Side-chain swaps in a nanobody modelled against bacterial translation initiation factor IF-3

The target was bacterial IF-3, with the sequence: MSSDKYTRLNQSIKTPEVRLIGVEGENLGVVKIDDALEIAKEADLDLVEVTPNAKPPVCKVMNYGKFRFEQNKKAQQAKKKQKQQQVKEVKLRPSTEENDYQTKLTNLRRFITDGDKAKITIRFRGRELAHKELGMKQVDRIEKDLEDIAEVEQSPKFEGRQIVMVIAPKK

The starting nanobody (VHH) had the sequence: QLQLVESGGGLVQAGGSLRLSCTASGSTYAMGWFRQGPGKEREFVAYIIWRRDRTYYADSVKGRFTISRDNAKNTLYLQMNSLKSEDTAVYYCAAGRTPRRPFNVWGKGTRVTVSS

Here is the predicted structure of the unmutated complex.
Amino acid sequence: MSSDKYTRLNQSIKTPEVRLIGVEGENLGVVKIDDALEIAKEADLDLVEVTPNAKPPVCKVMNYGKFRFEQNKKAQQAKKKQKQQQVKEVKLRPSTEENDYQTKLTNLRRFITDGDKAKITIRFRGRELAHKELGMKQVDRIEKDLEDIAEVEQSPKFEGRQIVMVIAPKK
Amino acid sequence: QLQLVESGGGLVQAGGSLRLSCTASGSTYAMGWFRQGPGKEREFVAYIIWRRDRTYYADSVKGRFTISRDNAKNTLYLQMNSLKSEDTAVYYCAAGRTPRRPFNVWGKGTRVTVSS
Repeated sequence: MSSDKYTRLNQSIKTPEVRLIGVEGENLGVVKIDDALEIAKEADLDLVEVTPNAKPPVCKVMNYGKFRFEQNKKAQQAKKKQKQQQVKEVKLRPSTEENDYQTKLTNLRRFITDGDKAKITIRFRGRELAHKELGMKQVDRIEKDLEDIAEVEQSPKFEGRQIVMVIAPKK
Repeated sequence: QLQLVESGGGLVQAGGSLRLSCTASGSTYAMGWFRQGPGKEREFVAYIIWRRDRTYYADSVKGRFTISRDNAKNTLYLQMNSLKSEDTAVYYCAAGRTPRRPFNVWGKGTRVTVSS
């Protein structure tokens, strides 16, 4: 189906016969349009023309509202994936102040929600290297704070003077 | 739980007849026959919407096969006349209790072989 505006359903289907497909994909044969409509009505569902160019047209018994909702959702997800397969970097310090942390978290949440991956880098400077546990606490906090929408793709690793972690949207 | 018991399959020469039966353990919304030939997909043969007494046939069997019922015994019959070699298949009875799942319970199948 390429366009919902042109999909015929229920009384808009004007052909005298249709090939009827049941809710679970059952081939119910070629039936008169009135019988197909009654079967859909008894199921409390819609009769939807899914292959209009077939002879006779193929129609399926389904919840059309739910079907259209799911198709729109898939189209939005495909657009995000196609547009924004990017990795966005967010940099922090081991001693990042709470207001700055929340700003960075808001950006991370936005990146993940938009379908992007995020590379979290915690950079140590000078005496901060004596307190590596502070950087690991920041990474642990980020993972916890974003666990509702993200999964860890690359576990935190100490690389020279920095910790790097990569997170991605949950599937 | 709905159960289906089939009988009536066998070997028959082309042009011959067979009668299949299927008994349901309880009432159904729809009941029917499907078949699967060697190397082929399962296909619809005939079915009835029980409450409406409405019968439907695949084009390949119209005029040769007749579906009928015995309400007192919850039994569906398929009378197969003028059998052809292409009718060789395992024939399955299928049924369901609701319009949303009209064929969600299946019998074990009965083999029909039509020899030339």

The site on the target comprised an acidic loop (E24, E26), a strand (L28 to K32), a helix (D34 to A43) and the following loop (D44, L45). Its hydrophobic L28, V31 and I39 lay among carboxylates, notably D35, E38 and E42. The nanobody met this surface with its three variable loops, CDR1 to CDR3, and nearby framework residues.

Numbering is sequential along each chain, not by an antibody scheme, and residues below are the binder's unless marked as the target's. None of these binders was made or assayed; all structures and outcomes were computed. In each trial, a script applied swaps to the best design so far, called the reference.

1. R54I in CDR2 and R100A in CDR3 replaced two arginines. R54 had formed a salt bridge with target D35, while R100 had hydrogen-bonded to the target backbone at A43 and D44 and rested against target A43 and L45. Predicted binding was reduced, and neither swap was kept. Both new side chains only grazed the target, so lost polar contacts were a likely cause.

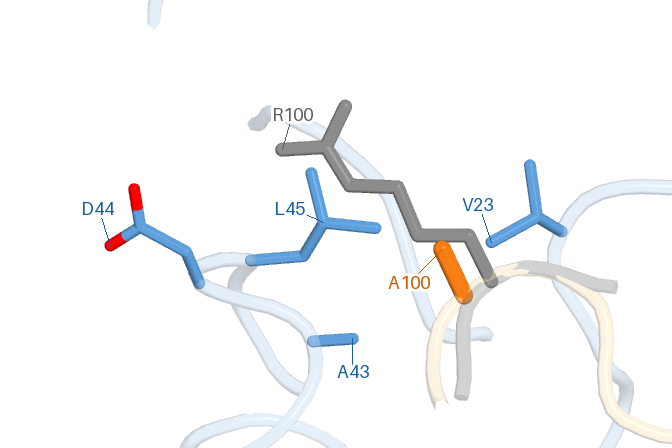
R100A beside target V23, A43, D44 and L45, with the old side chain gray, the new one orange and target residues blue. Dashes in these pictures mark polar contacts in a single prediction; some don't hold up in repeat predictions, and the text doesn't count them.

2. Y47W enlarged a framework residue that lay against target L28 and hydrogen-bonded to its backbone, and R51V replaced a CDR2 arginine that brushed target E42. Predicted binding was essentially unchanged, so the reference stood. W47 preserved the tyrosine's contacts and reached target I39, but Y29 lost its packing against target E42 and R100 its bond to target D44. Gains and losses may have cancelled.

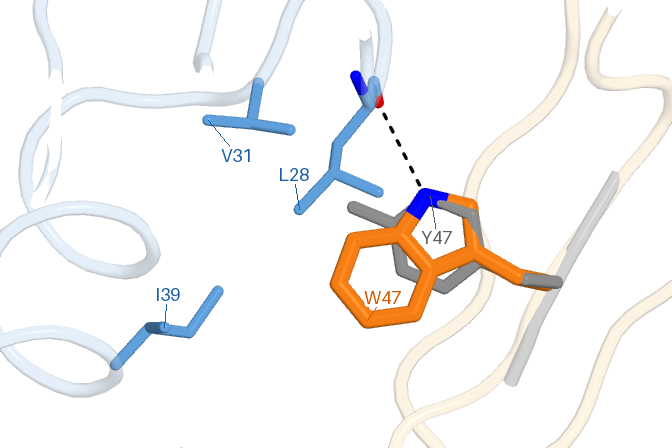
Y47W with target L28, V31 and I39.

3. Y29V in CDR1 was paired with R101K in CDR3. Y29 had met target E42 through packing and a hydrogen bond, and R101 had formed a salt bridge with target E24. The pair was expected to reduce affinity greatly and was discarded. The variant could not be placed reliably on the target; keeping a positive charge at position 101 was not enough in this combination.

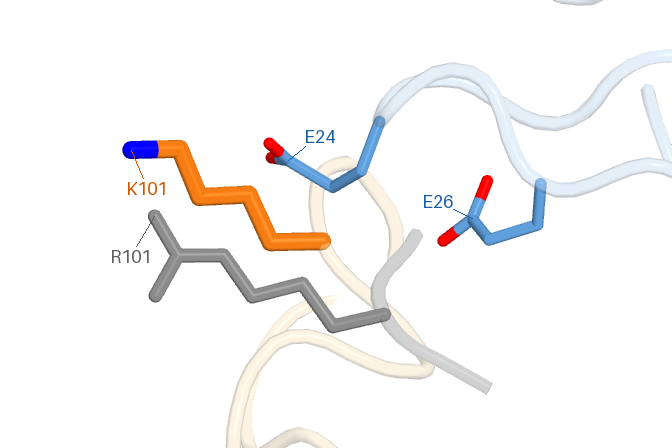
R101K with target E24 and E26.

4. R54S replaced the arginine paired with target D35, and P99A replaced a CDR3 proline lying against target E42 and A43. Predicted binding was improved, and this variant became the reference. A99 retained the proline's contacts, whereas S54 made no lasting ones. The salt bridge was apparently dispensable, but the contacts did not explain the gain.

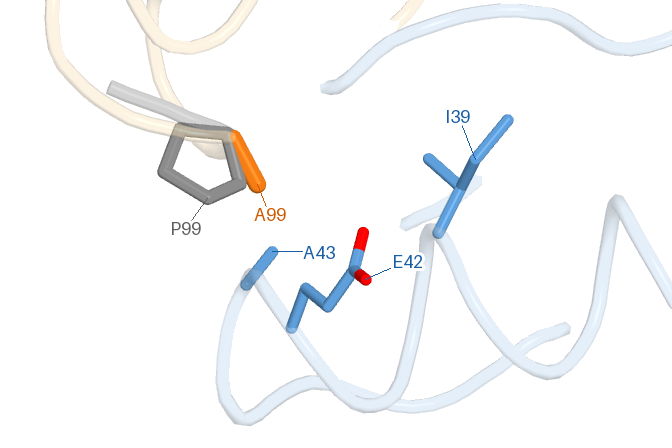
P99A with target I39, E42 and A43.

5. Y47E and R101H altered the tyrosine that held target L28 and the arginine bridged to target E24. Predicted binding fell sharply, and the reference was retained. No dependable binding geometry emerged. Glutamate probably suited neither the leucine nor its acidic surroundings, and a mostly neutral histidine would be a poor salt-bridge partner, although the two effects were not separated.

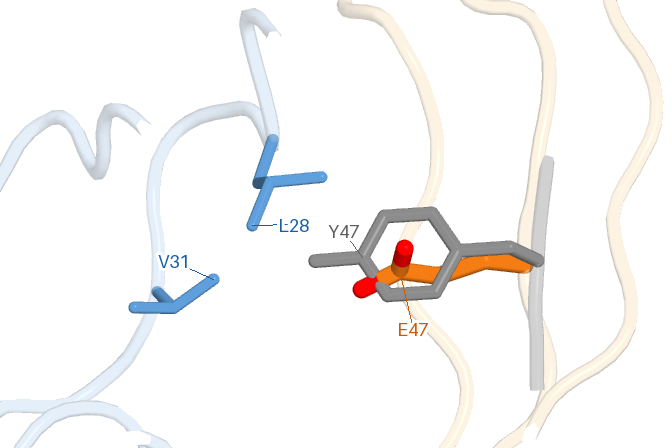
Y47E, laid onto the reference pose, with target L28 and V31.

6. R97V and R100S both lay in CDR3. R97 had no persistent partner, while R100 engaged target A43, D44 and L45 at the end of the helix. These swaps were expected to reduce affinity and were dropped. V97 remained unengaged, and S100 only skimmed target V23 and A43. As in trial 1, a short residue seemed unable to replace the reach of R100, though an indirect effect of R97V remained possible.

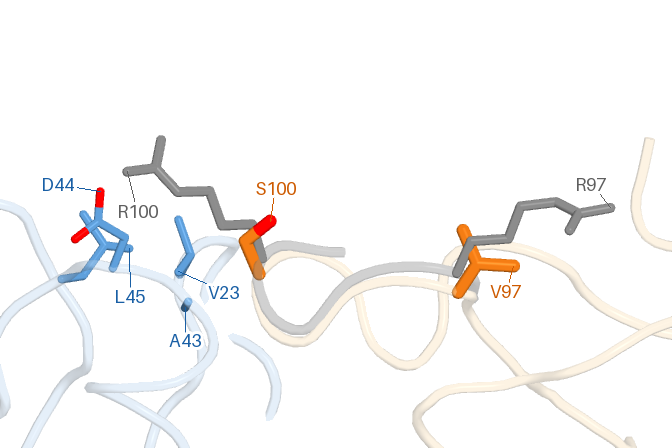
R100S and R97V with target V23, A43, D44 and L45.

7. Y56N, at the edge of CDR2, accompanied P102K in CDR3. Y56 had covered target V31 and D35, hydrogen-bonding to the latter, and P102 had lightly touched target E26. Predicted binding was greatly reduced, leaving the reference in place. The modelled complex was too uncertain to interpret. Asparagine can form hydrogen bonds, but plausibly lacked the length and flat surface of tyrosine.

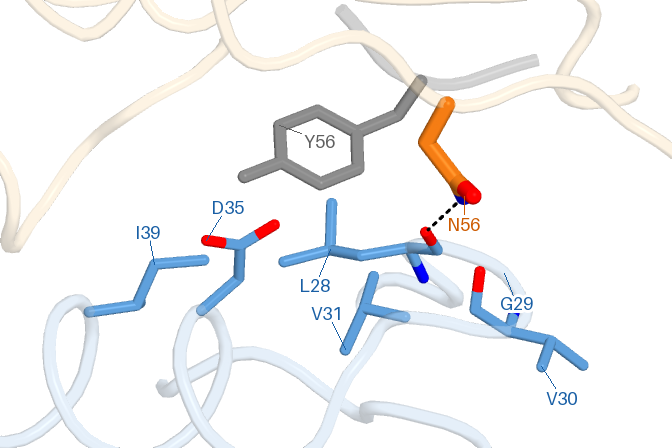
Y56N with target L28 to V31, D35 and I39.

8. Y56N was next combined with Y29H, exchanging the tyrosine on target V31 and D35 and the one on target E42, respectively. A large loss of affinity was predicted, and the pair was set aside. Again there was no trustworthy pose. The shared swap suggested that Y56 mattered, although it was never changed alone.

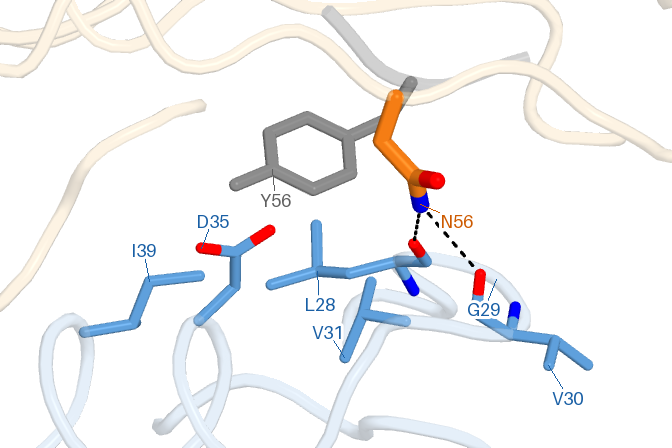
Y56N, here paired with Y29H, near target V31, D35 and I39.

9. R52H changed a CDR2 arginine then bridged to target E42, and F103Y added a hydroxyl to the CDR3 ring resting on target L28. Together they were expected to reduce affinity severely, and neither was adopted. The binder's placement became uncertain. Lost charge attraction or a hydroxyl forced into a nonpolar contact could each have contributed.

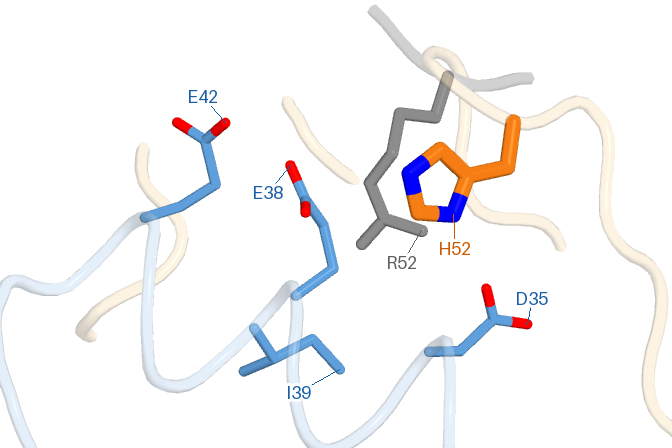
R52H with target D35, E38, I39 and E42.

10. I49L and D53G altered CDR2 residues that had no stable contact with the target. Predicted binding was improved, and both were carried forward. L49 now lay against target D35 and I39, while G53 stayed uninvolved. Y29 reached target I39, and hydrogen bonds formed from S54 to target D35 and from Y56 to the backbone of target K32. Y29 and R52 gave up their polar links to target E42, as did R100 to target D44. Leucine's different branching may have fitted the helix better, and removing an aspartate may have eased repulsion or freed the loop.

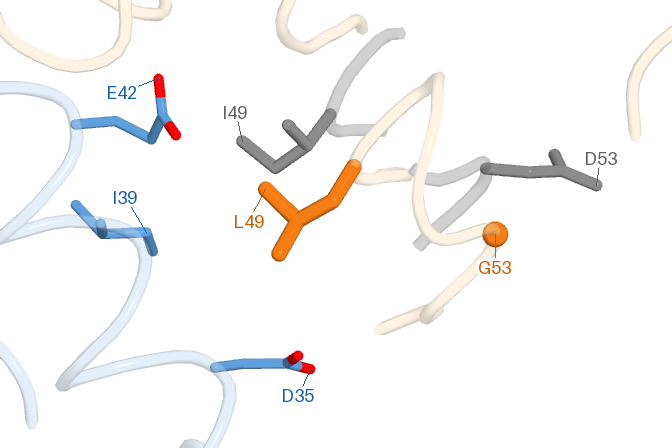
I49L and D53G with target D35, I39 and E42.

11. S54G removed the hydroxyl bonded to target D35, and F103N replaced the ring on target L28. Predicted binding was much reduced, so the reference was kept. The binder shifted: G54 had no regular partner, N103 hydrogen-bonded to target E24 and E26, Y47 lost its bond to target L28, and Y29 left target I39. The new polar contacts apparently could not repay the disruption around the hydrophobic patch.

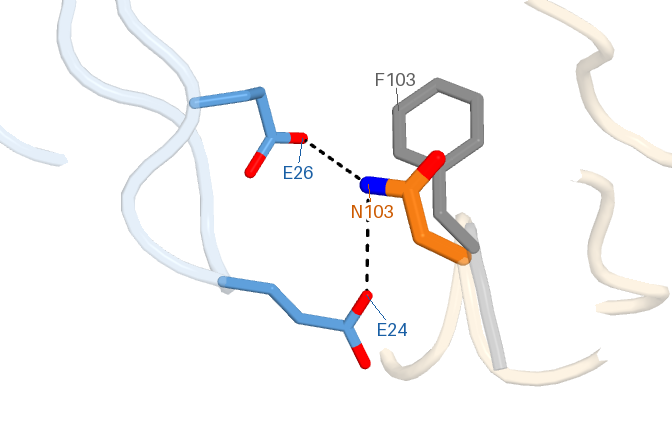
F103N with target E24 and E26, the reference overlaid on the variant's pose.

12. Y47R replaced the tyrosine on target L28, and R52L replaced an arginine that by now bridged to target D35 and leaned on target E38. The expected result was a steep drop in affinity, and both swaps were rejected. No credible complex was obtained. Although net charge was conserved, the site may have needed the ring and the charge in their original places.

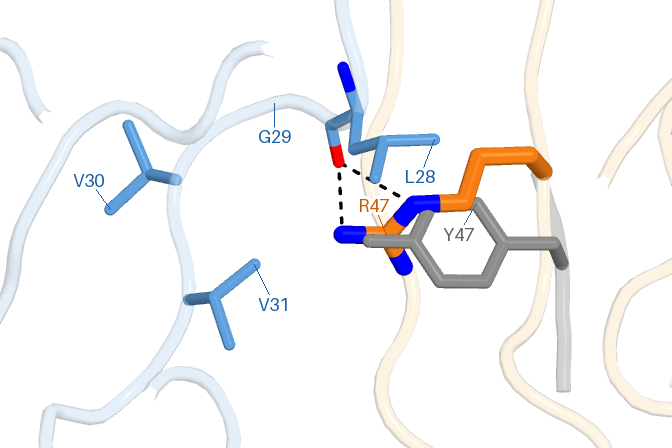
Y47R with target L28, G29, V30 and V31.

13. S54F and R100L put hydrophobic residues where serine had bonded to target D35 and arginine had lain along target A43 and L45. Predicted binding was strongly reduced, and the reference was unchanged. The new contacts could not be assigned with confidence. A bulky ring may have crowded the aspartate, and the leucine side chain could offer neither charge nor hydrogen bonds.

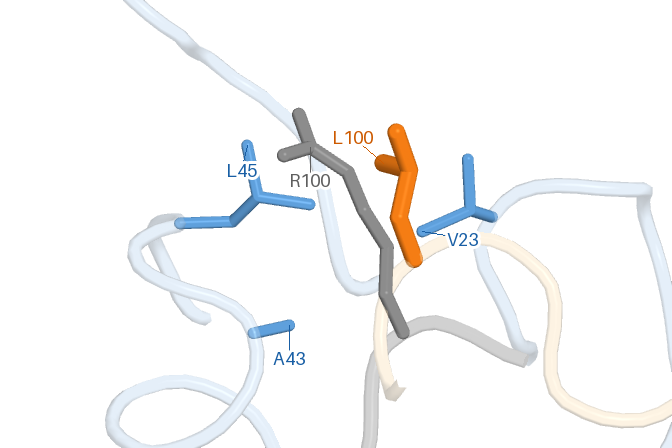
R100L with target V23, A43 and L45.

14. W50I changed a CDR2 residue without a consistent target contact, and P102M changed the proline that grazed target E26. The pair was expected to enhance affinity and gave the new reference. I50 remained outside the interface, while M102 settled against target L28 and I39. A flexible nonpolar chain spanning strand and helix was a plausible explanation, although W50I could have contributed indirectly.

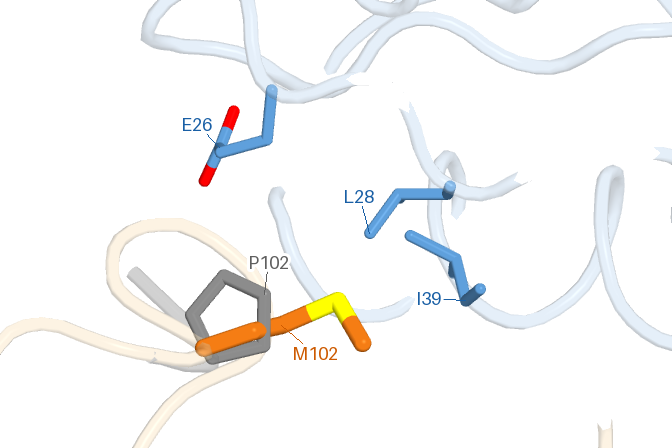
P102M with target E26, L28 and I39.

15. Y29A removed the ring lying on target I39 and E42, and R51Q neutralized an arginine that now formed salt bridges with target E38 and E42. Predicted binding was reduced, and the swaps were not retained. A29 lost steady contact, and Q51 scarcely reached the glutamates. R52 gained contact with target D34, but F44 left target L28. Lost packing and lost charge pairing were both possible causes.

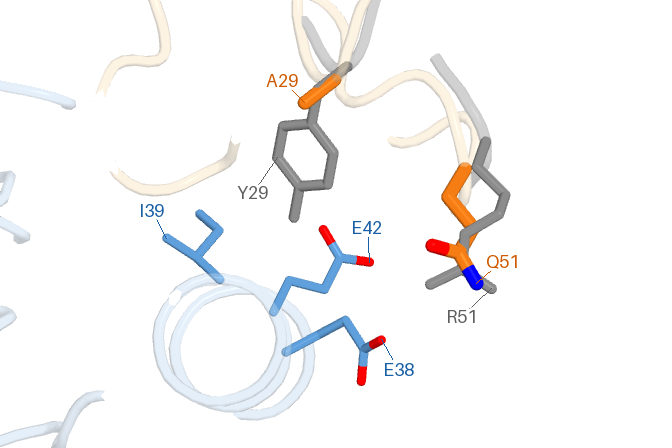
Y29A and R51Q with target E38, I39 and E42.

The best design came from trial 14 and carried I49L, W50I, D53G, R54S, P99A and P102M. Its predicted binding was greatly improved over the start, and its interface was modelled with confidence. Its sequence was: QLQLVESGGGLVQAGGSLRLSCTASGSTYAMGWFRQGPGKEREFVAYILIRRGSTYYADSVKGRFTISRDNAKNTLYLQMNSLKSEDTAVYYCAAGRTARRMFNVWGKGTRVTVSS

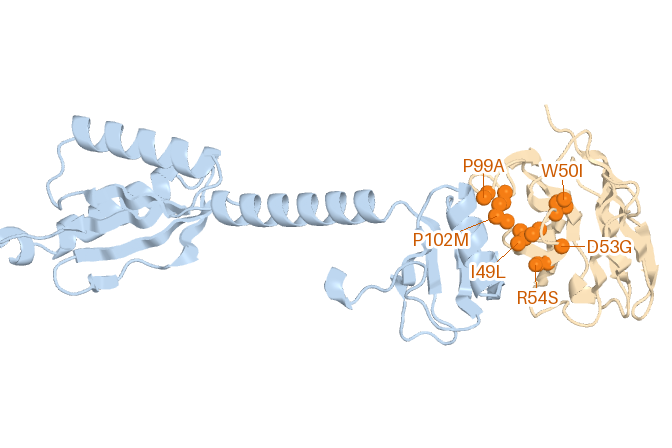
The final complex, with the target pale blue, the binder pale orange and side chains differing from the start as orange spheres.

Overall, the predictions favored covering target L28, V31 and I39 with aromatic and nonpolar side chains. F44, Y47, M102 and F103 gathered on target L28; Y29, L49, the small A99 and again M102 met target I39; and Y56 covered target V31. Tyrosine seemed well suited to positions 47 and 56, where it also bonded to the backbone of the target strand.

Around this patch, the predictions favored long, positively charged side chains: R51 for target E38 and E42, R52 for target D35, R101 for target E24, and R100 for the end of the target helix. At position 54, a small polar serine sufficed. They disfavored combinations that shrank the aromatic residues or made them polar or charged, and those that replaced R52, R100 or R101. Because every trial paired two swaps, these preferences for individual positions remained inferences.